Nanobody variants against bacterial CutA1

The starting design is a nanobody that sits against helices, loops and strands of CutA1, a bacterial divalent ion tolerance protein, using its framework as well as its CDR loops. All structures and binding outcomes here are computed, not measured.

Target sequence: MKAPNALVVVTTTETKEHAEFLARTLLEARLGTCVQIIPIHSLYRWQGAIESAGEYRLEIKTLLRCYPALERLILRHHPYETPEIIALPVVEGSAGYLEWLEGECRKA

Starting nanobody: EVQLVESGGGLVQPGRSLTLSCAASGFTISSYFNGWYRQAPGKQRELVAAIKRDNPFYADSVKGRFTISRDNAKNSIYLQMNSLRPEDTALYYCAAFGGRSGFGYWGQGTQVTVSS

Predicted complex (target, then binder):
């Protein structure tokens, strides 16, 4: 088993408008190839309490080489000062899909 | 107590300019992410322009035509809209968002209509 170069990068926004803006911006820059936007219900600790909110989770299909620029783009445009940005490795993927992902992301 | 109030909308001919203003009260606007949003009839609301840490950014559809700015002394943000097109017709909202808490403040909106 070889380590994949593909990632799913996750970030979360309060509104659908911001999720769609981020998604369009990163796709236009070819820093990802597919963004799934999922309405979620979040619970989290904040200022000594547990808070809840409806939010939008972005799941961004991308490559290791794109991650530094993708992180900078998200930090630049995200409405939160310190947004959730995490990368999950793709352990396995179908060859056709991974080839498509490689071809659609910007080159190094 | 906390309010965002937009002004400056109106009916204008294509190619003309408008300046929208958004005055904040009850909080300090510079402590927040600030944005202008618009919603055309039958469409979803979209982000048009925003300022984060004094760095402006824009939707592709308005780049080069619209400019967002903030005046901290007046606790206000502005949207300069040049070279207006019929597709810019919408209800324009300002909003401010702060922190992870998920709270955003929204104005009531100001109508911009671009038509011959």
């Amino acid at each position: 088993m070889k380590a994949p170069n593909a990632l799913v990068v996750v970030t979360t926004t309060e509104t659908k408008e911001h999720a769609e803006f981020l998604a369009r911006t990163l796709l236009e820059a070819r820093l990802g190839t597919c963004v799934q936007i999922i309405p979620i219900h979040s619970l989290y600790r904040w200022q000594g309490a547990i808070e809840s909110a409806g939010e939008y989770r972005l799941e961004i299909k991308t490559l290791l080489r794109c991650y530094p620029a993708l992180e900078r783009l998200i930090l630049r445009h995200h409405p939160y000062e310190t947004p959730e940005i995490i990368a999950l490795p793709v352990v396995e993927g179908s060859a056709g899909y991974l080839e498509w992902l490689e071809g659609e992301c910007r080159k190094a | 107590e906390v309010q965002l109030v937009e002004s400056g909308g109106g009916l204008v001919q294509p190619g003309r300019s408008l300046t929208l203003s958004c005055a904040a009260s009850g909080f300090t606007i510079s402590s927040y992410f600030n944005g202008w949003y618009r919603q055309a009839p039958g469409k979803q609301r979209e982000l048009v322009a925003a300022i984060k840490r004094d760095n402006p950014f824009y939707a592709d559809s308005v780049k080069g035509r619209f400019t967002i700015s903030r005046d901290n002394a007046k606790n206000s943000i502005y949207l300069q809209m040049n070279s207006l097109r019929p597709e810019d017709t919408a209800l324009y909202y300002c909003a401010a968002f702060g922190g992870r808490s998920g709270f955003g403040y929204w104005g009531q909106g100001t109508q911009v209509t671009v038509s011959s």

Numbering runs sequentially along each chain, not by an antibody scheme. The binder's F33, Y37 and F97 gather around target H18, and its L47 and F57 rest on target F21. Binder K52 hydrogen-bonds to the target backbone, while R45, R53 and R100 form salt bridges with target E17, E81 and E55, respectively. Every change below is in the binder.

1. Q: In CDR3, R100 lies against target Y44, W46 and Y80 and pairs with E55. What does R100→I do?
A: Predicted affinity is far lower, and the starting design remains the running best. The mutant has no reliable modelled placement. Isoleucine may be too short to cover this aromatic patch.

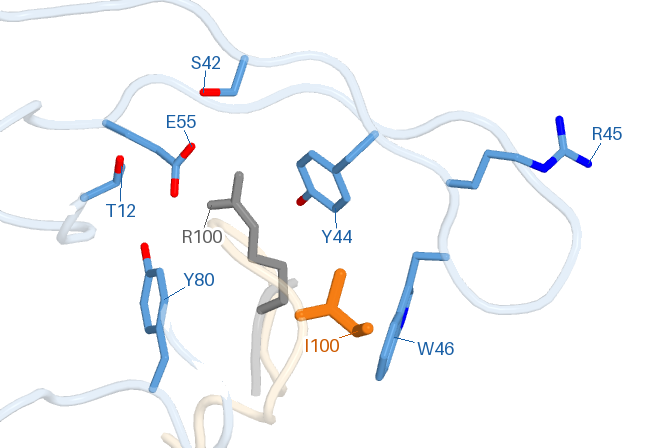
R100→I near target Y44, W46, E55 and Y80, with the old side chain gray, the new one orange and target residues blue. Here and below, any dashes link polar atoms that lie close in one sampled model; the text follows the consensus of the predictions, so the two can differ.

2. Q: F103, also in CDR3, only grazes target E14. How does F103→S fare?
A: It is predicted to strengthen binding and becomes the running best. Serine grazes E14 too, and binder F33 loses contact with target H78, so the contacts do not explain the gain.

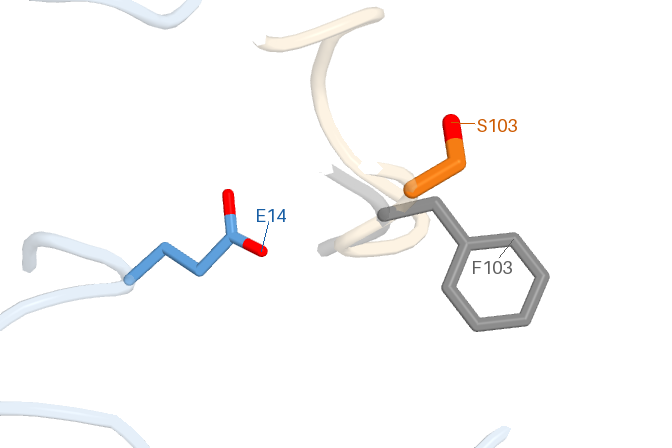
F103→S beside target E14.

3. Q: Y58 in CDR2 makes marginal contact with target F21. What follows from Y58→L?
A: Predicted affinity is lower, so tyrosine stays. Leucine is just as peripheral, and binder F33 regains target H78. The cause is unclear, though tyrosine may support the binder's own loop.

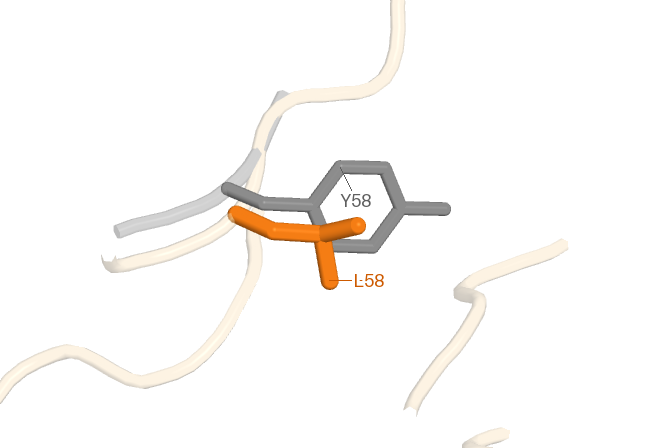
Y58→L, with no target residue close enough to draw.

4. Q: F33 in CDR1 rests on target H18 and P79. What happens when F33→Y adds a hydroxyl?
A: The change is predicted to weaken binding greatly and is dropped. No dependable complex emerges. The hydroxyl may be hard to accommodate among these rings.

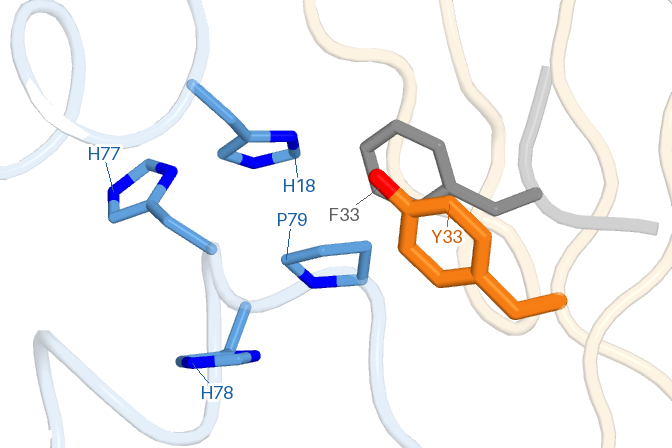
F33→Y among target H18, H77, H78 and P79.

5. Q: S101 in CDR3 touches target W46. What is the effect of S101→P?
A: Predicted affinity is higher, making this the running best. Proline trades W46 for target E14, Y44, A53, E55 and Y80. Binder F33 and R53 gain packing against target H78 and E81, respectively, while binder R100 leaves Y44. Better filling of this patch probably accounts for the gain.

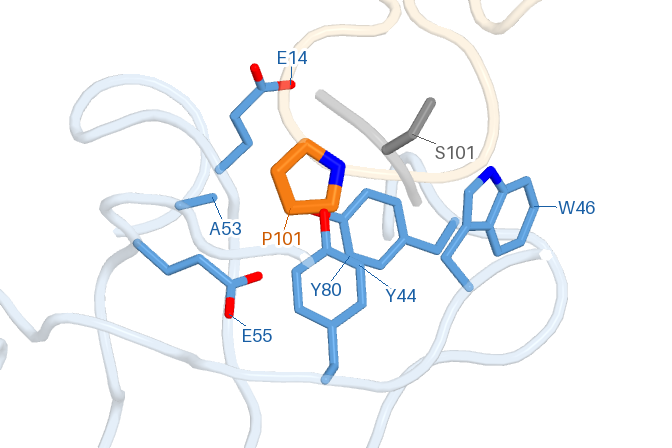
S101→P with target E14, Y44, W46, A53, E55 and Y80.

6. Q: K52 in CDR2 leans on target H78 and hydrogen-bonds to the backbone of L75, H78 and Y80. How does K52→R compare?
A: Predicted affinity is much lower, and lysine is retained. Arginine keeps those bonds and adds contact with target R76 and H77, though binder R53 and P101 lose some packing. Its broad tip may fit poorly where lysine's compact amine meets the backbone carbonyls.

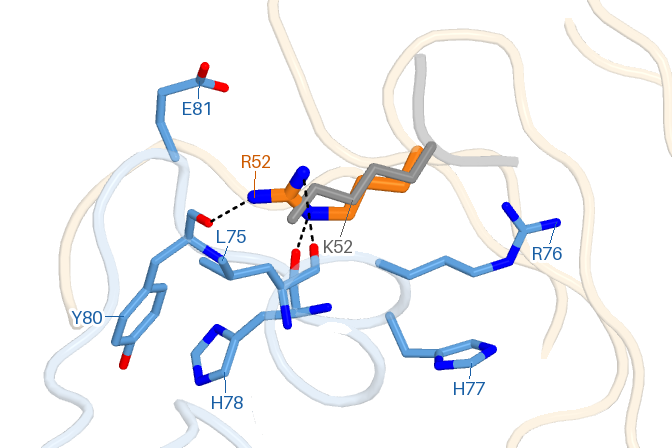
K52→R beside target L75, R76, H77, H78 and Y80.

7. Q: F57 in CDR2 sits against target F21 and H77. What does F57→H bring?
A: It is predicted to weaken binding sharply and is set aside. The binder cannot be placed with confidence. A polar ring is probably a poor substitute for phenylalanine against F21.

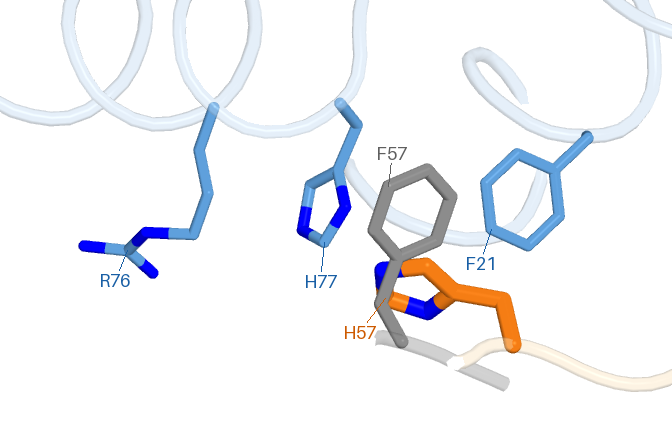
F57→H near target F21, R76 and H77.

8. Q: K52 holds the target backbone at L75, H78 and Y80. What about K52→Y?
A: This mutant has far lower predicted affinity, so the running best stands. Its binding arrangement is uncertain. A rigid, neutral ring presumably cannot reproduce lysine's hydrogen bonding.

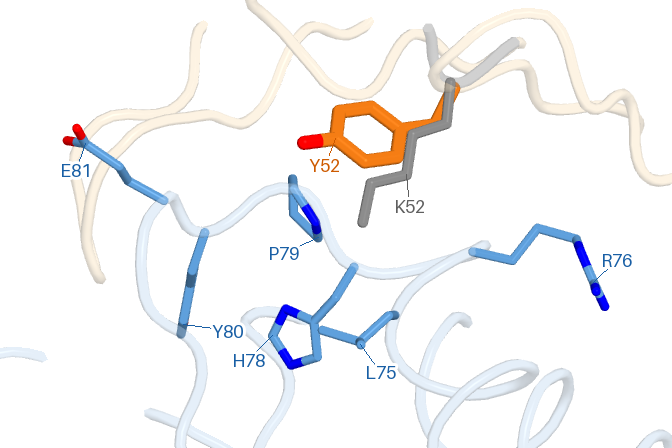
K52→Y with target L75, H78, P79 and Y80.

9. Q: G98 in CDR3 brushes target P79 and Y80. Does G98→P alter the outcome?
A: Predicted affinity is about the same, and glycine stays. Proline makes no lasting target contact. Binder Y32 and G99 gain contacts with target E81, while binder K52 loses its bond to target Y80 and R53 and P101 shed some packing. These shifts may cancel.

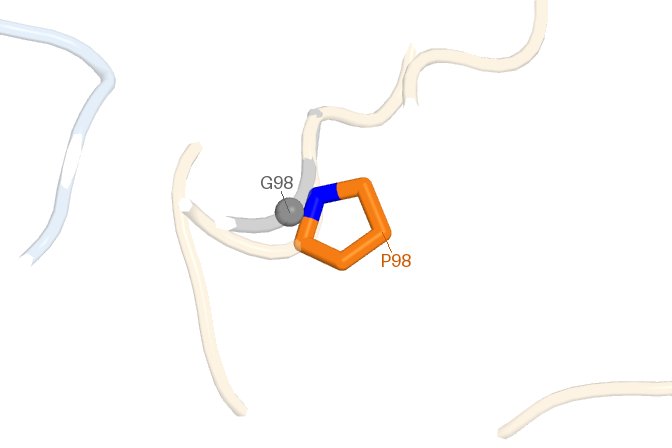
G98→P, with no target residue near enough to show.

10. Q: What happens when K52→G removes the side chain that reaches target L75, H78 and Y80?
A: Predicted affinity falls steeply, and the change is discarded. Glycine has no steady contact, and binder Y37 and F97 lose target H18. New hydrogen bonds to target Y44 and Y80 apparently cannot compensate, suggesting that lysine helps seat the whole binder.

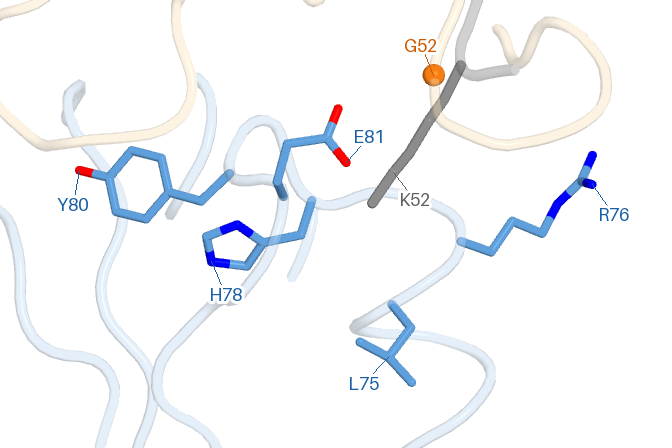
K52→G near target L75, H78 and Y80.

11. Q: With P101 in the binder, F33 touches target H18, H78 and P79. How does F33→Y fare in this setting?
A: It is predicted to weaken binding, so phenylalanine remains. Tyrosine keeps the same neighbors, but binder R53 and P101 lose packing against target E81 and A53, respectively. The penalty is smaller than before, yet the hydroxyl again seems unwelcome.

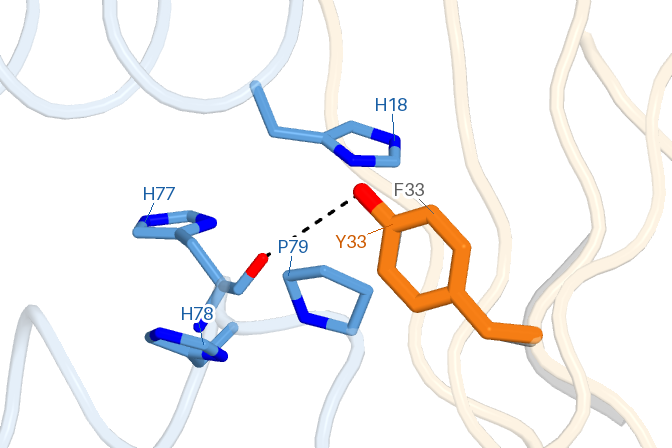
F33→Y beside target H18, H78 and P79.

12. Q: S31 in CDR1 has no stable contact with the target. What does S31→T do?
A: The change is predicted to strengthen binding and joins the running best. Threonine makes no steady contact either, but neighboring Y32 now lies against target P79, Y80 and E81. Binder K52 loses its bond to Y80, and R53 and P101 lose some packing. The branched side chain may help indirectly by positioning Y32.

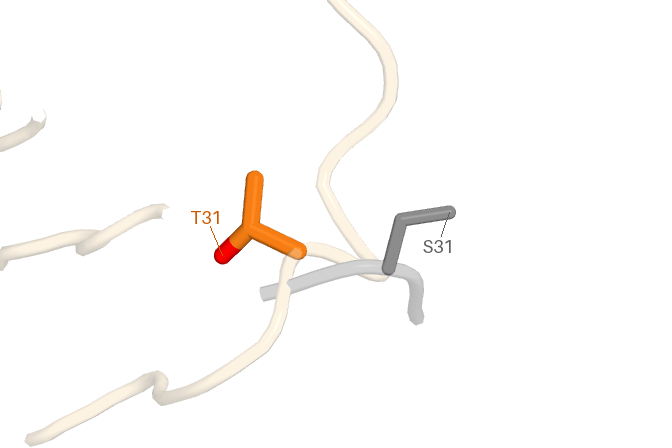
S31→T, with no target residue within drawing range.

13. Q: G99 in CDR3 now shares a backbone-to-backbone hydrogen bond with target E81. What comes of G99→I?
A: Predicted affinity is lower, and glycine is kept. Isoleucine reaches target W46, but the E81 bond goes, as does binder Y32's packing. A side chain here probably displaces the loop, outweighing the contacts that binder K52 and P101 recover.

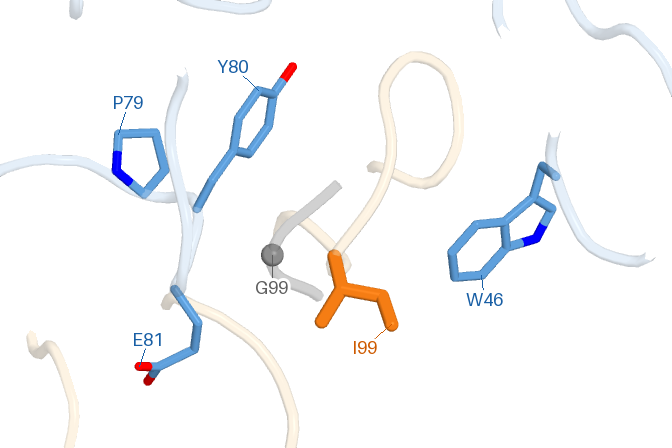
G99→I with target W46, P79, Y80 and E81.

14. Q: F57 still rests on target F21 and H77. How does F57→T compare?
A: It is predicted to weaken binding and is not carried forward. Threonine touches the same residues, but likely offers them much less nonpolar surface than a phenyl ring.

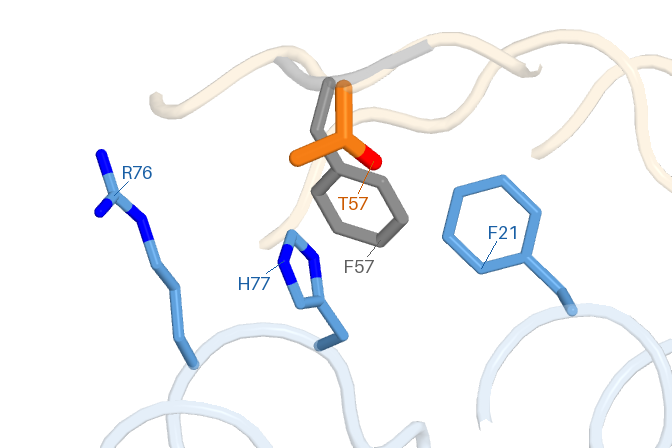
F57→T beside target F21, R76 and H77.

15. Q: G99 bonds through its backbone to target E81. What if G99→R puts a positive charge there?
A: Predicted affinity is far lower, leaving the running best as it is. Arginine only skims target Y80 and E81, with no salt bridge. The backbone bond and binder Y32's packing vanish as with isoleucine, again suggesting little room for bulk.

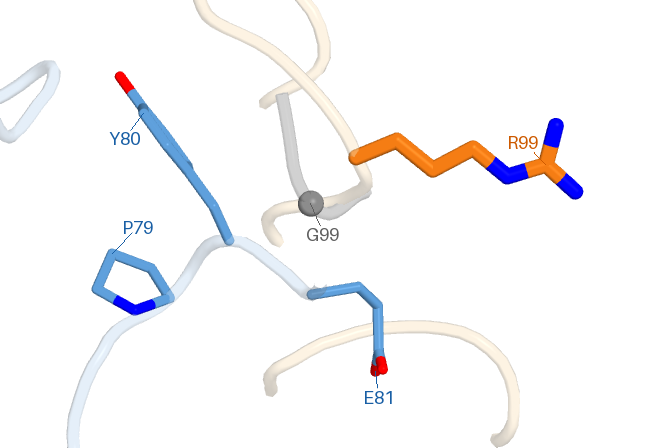
G99→R near target P79, Y80 and E81.

16. Q: K52 now bonds to the backbone of target L75 and H78. What does K52→Y do with T31 in the binder?
A: The change is predicted to weaken binding severely and is rejected. Once more there is no trustworthy placement. Lysine appears to matter even without its bond to target Y80.

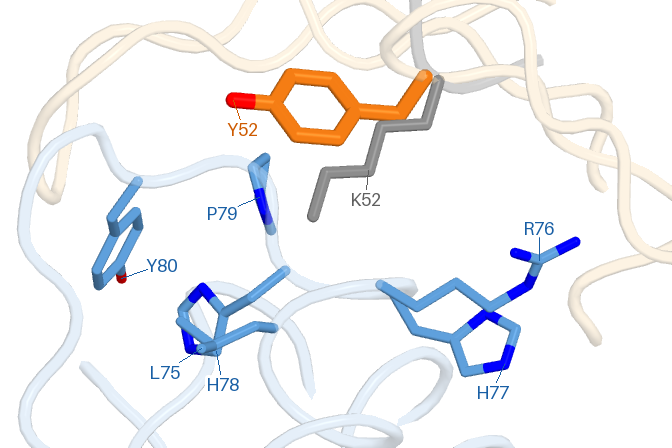
K52→Y among target L75, R76, H77, H78, P79 and Y80.

17. Q: R100 now lies on target W46 and forms a salt bridge with E51. What is the effect of R100→W?
A: Predicted affinity is essentially unchanged, so arginine stays. Tryptophan keeps the W46 contact without the salt bridge, and binder F33 loses target H78. Broad aromatic packing may make up for the missing charge.

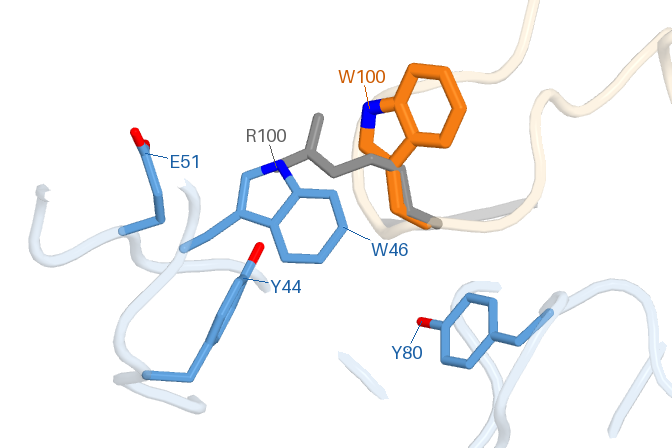
R100→W with target Y44, W46, E51 and Y80.

18. Q: P101 sits against target Y44 and Y80. How does P101→K fare?
A: Predicted binding holds about level, and proline is retained. Lysine keeps both contacts, adds target A53 and E55, and forms a salt bridge with E55. The cost of ordering and desolvating a flexible, charged side chain may offset these additions.

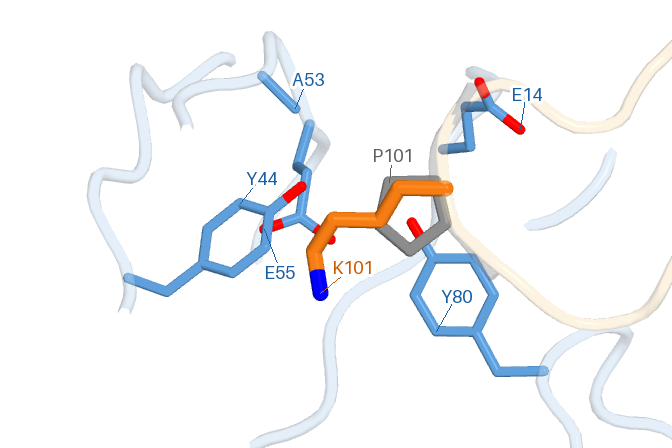
P101→K near target Y44, A53, E55 and Y80.

The best design overall is mutant 12, which carries S31→T, S101→P and F103→S. Its predicted affinity is far higher than the starting design's, and its interface is modelled with moderate confidence.

Final sequence: EVQLVESGGGLVQPGRSLTLSCAASGFTISTYFNGWYRQAPGKQRELVAAIKRDNPFYADSVKGRFTISRDNAKNSIYLQMNSLRPEDTALYYCAAFGGRPGSGYWGQGTQVTVSS

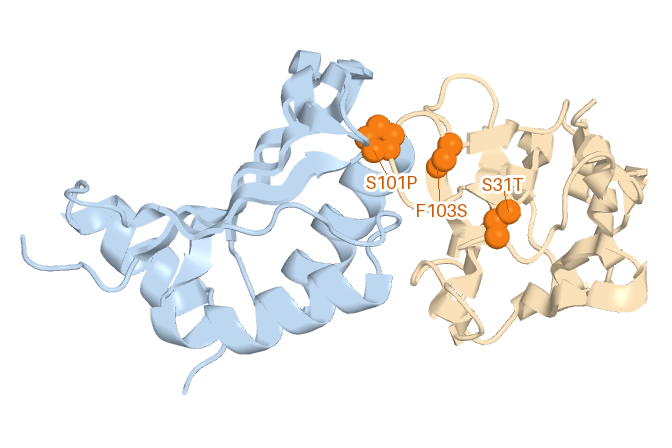
The final complex, with the target pale blue, the binder pale orange and side chains that differ from the start as orange spheres.

Against CutA1, the predictions favor a binder with lysine at 52 to meet the target backbone at L75 and H78, phenylalanine at 33 against target H18 and P79, and phenylalanine at 57 against target F21 and H77. In CDR3 they favor glycine at 99 for the backbone bond to target E81, arginine or tryptophan at 100 over target W46, and proline or lysine at 101 against target Y44 and Y80. Threonine at 31 and serine at 103 are preferred despite little or no direct contact. Binder Y32, Y37, R45, L47, R53 and F97 also form the interface, though no mutant tests them.

The predictions disfavor arginine, tyrosine or glycine at 52, a hydroxyl on the ring at 33, smaller polar residues at 57, leucine at 58, bulk at 99 and isoleucine at 100. At 33 and 52, even a close chemical relative lowers predicted affinity.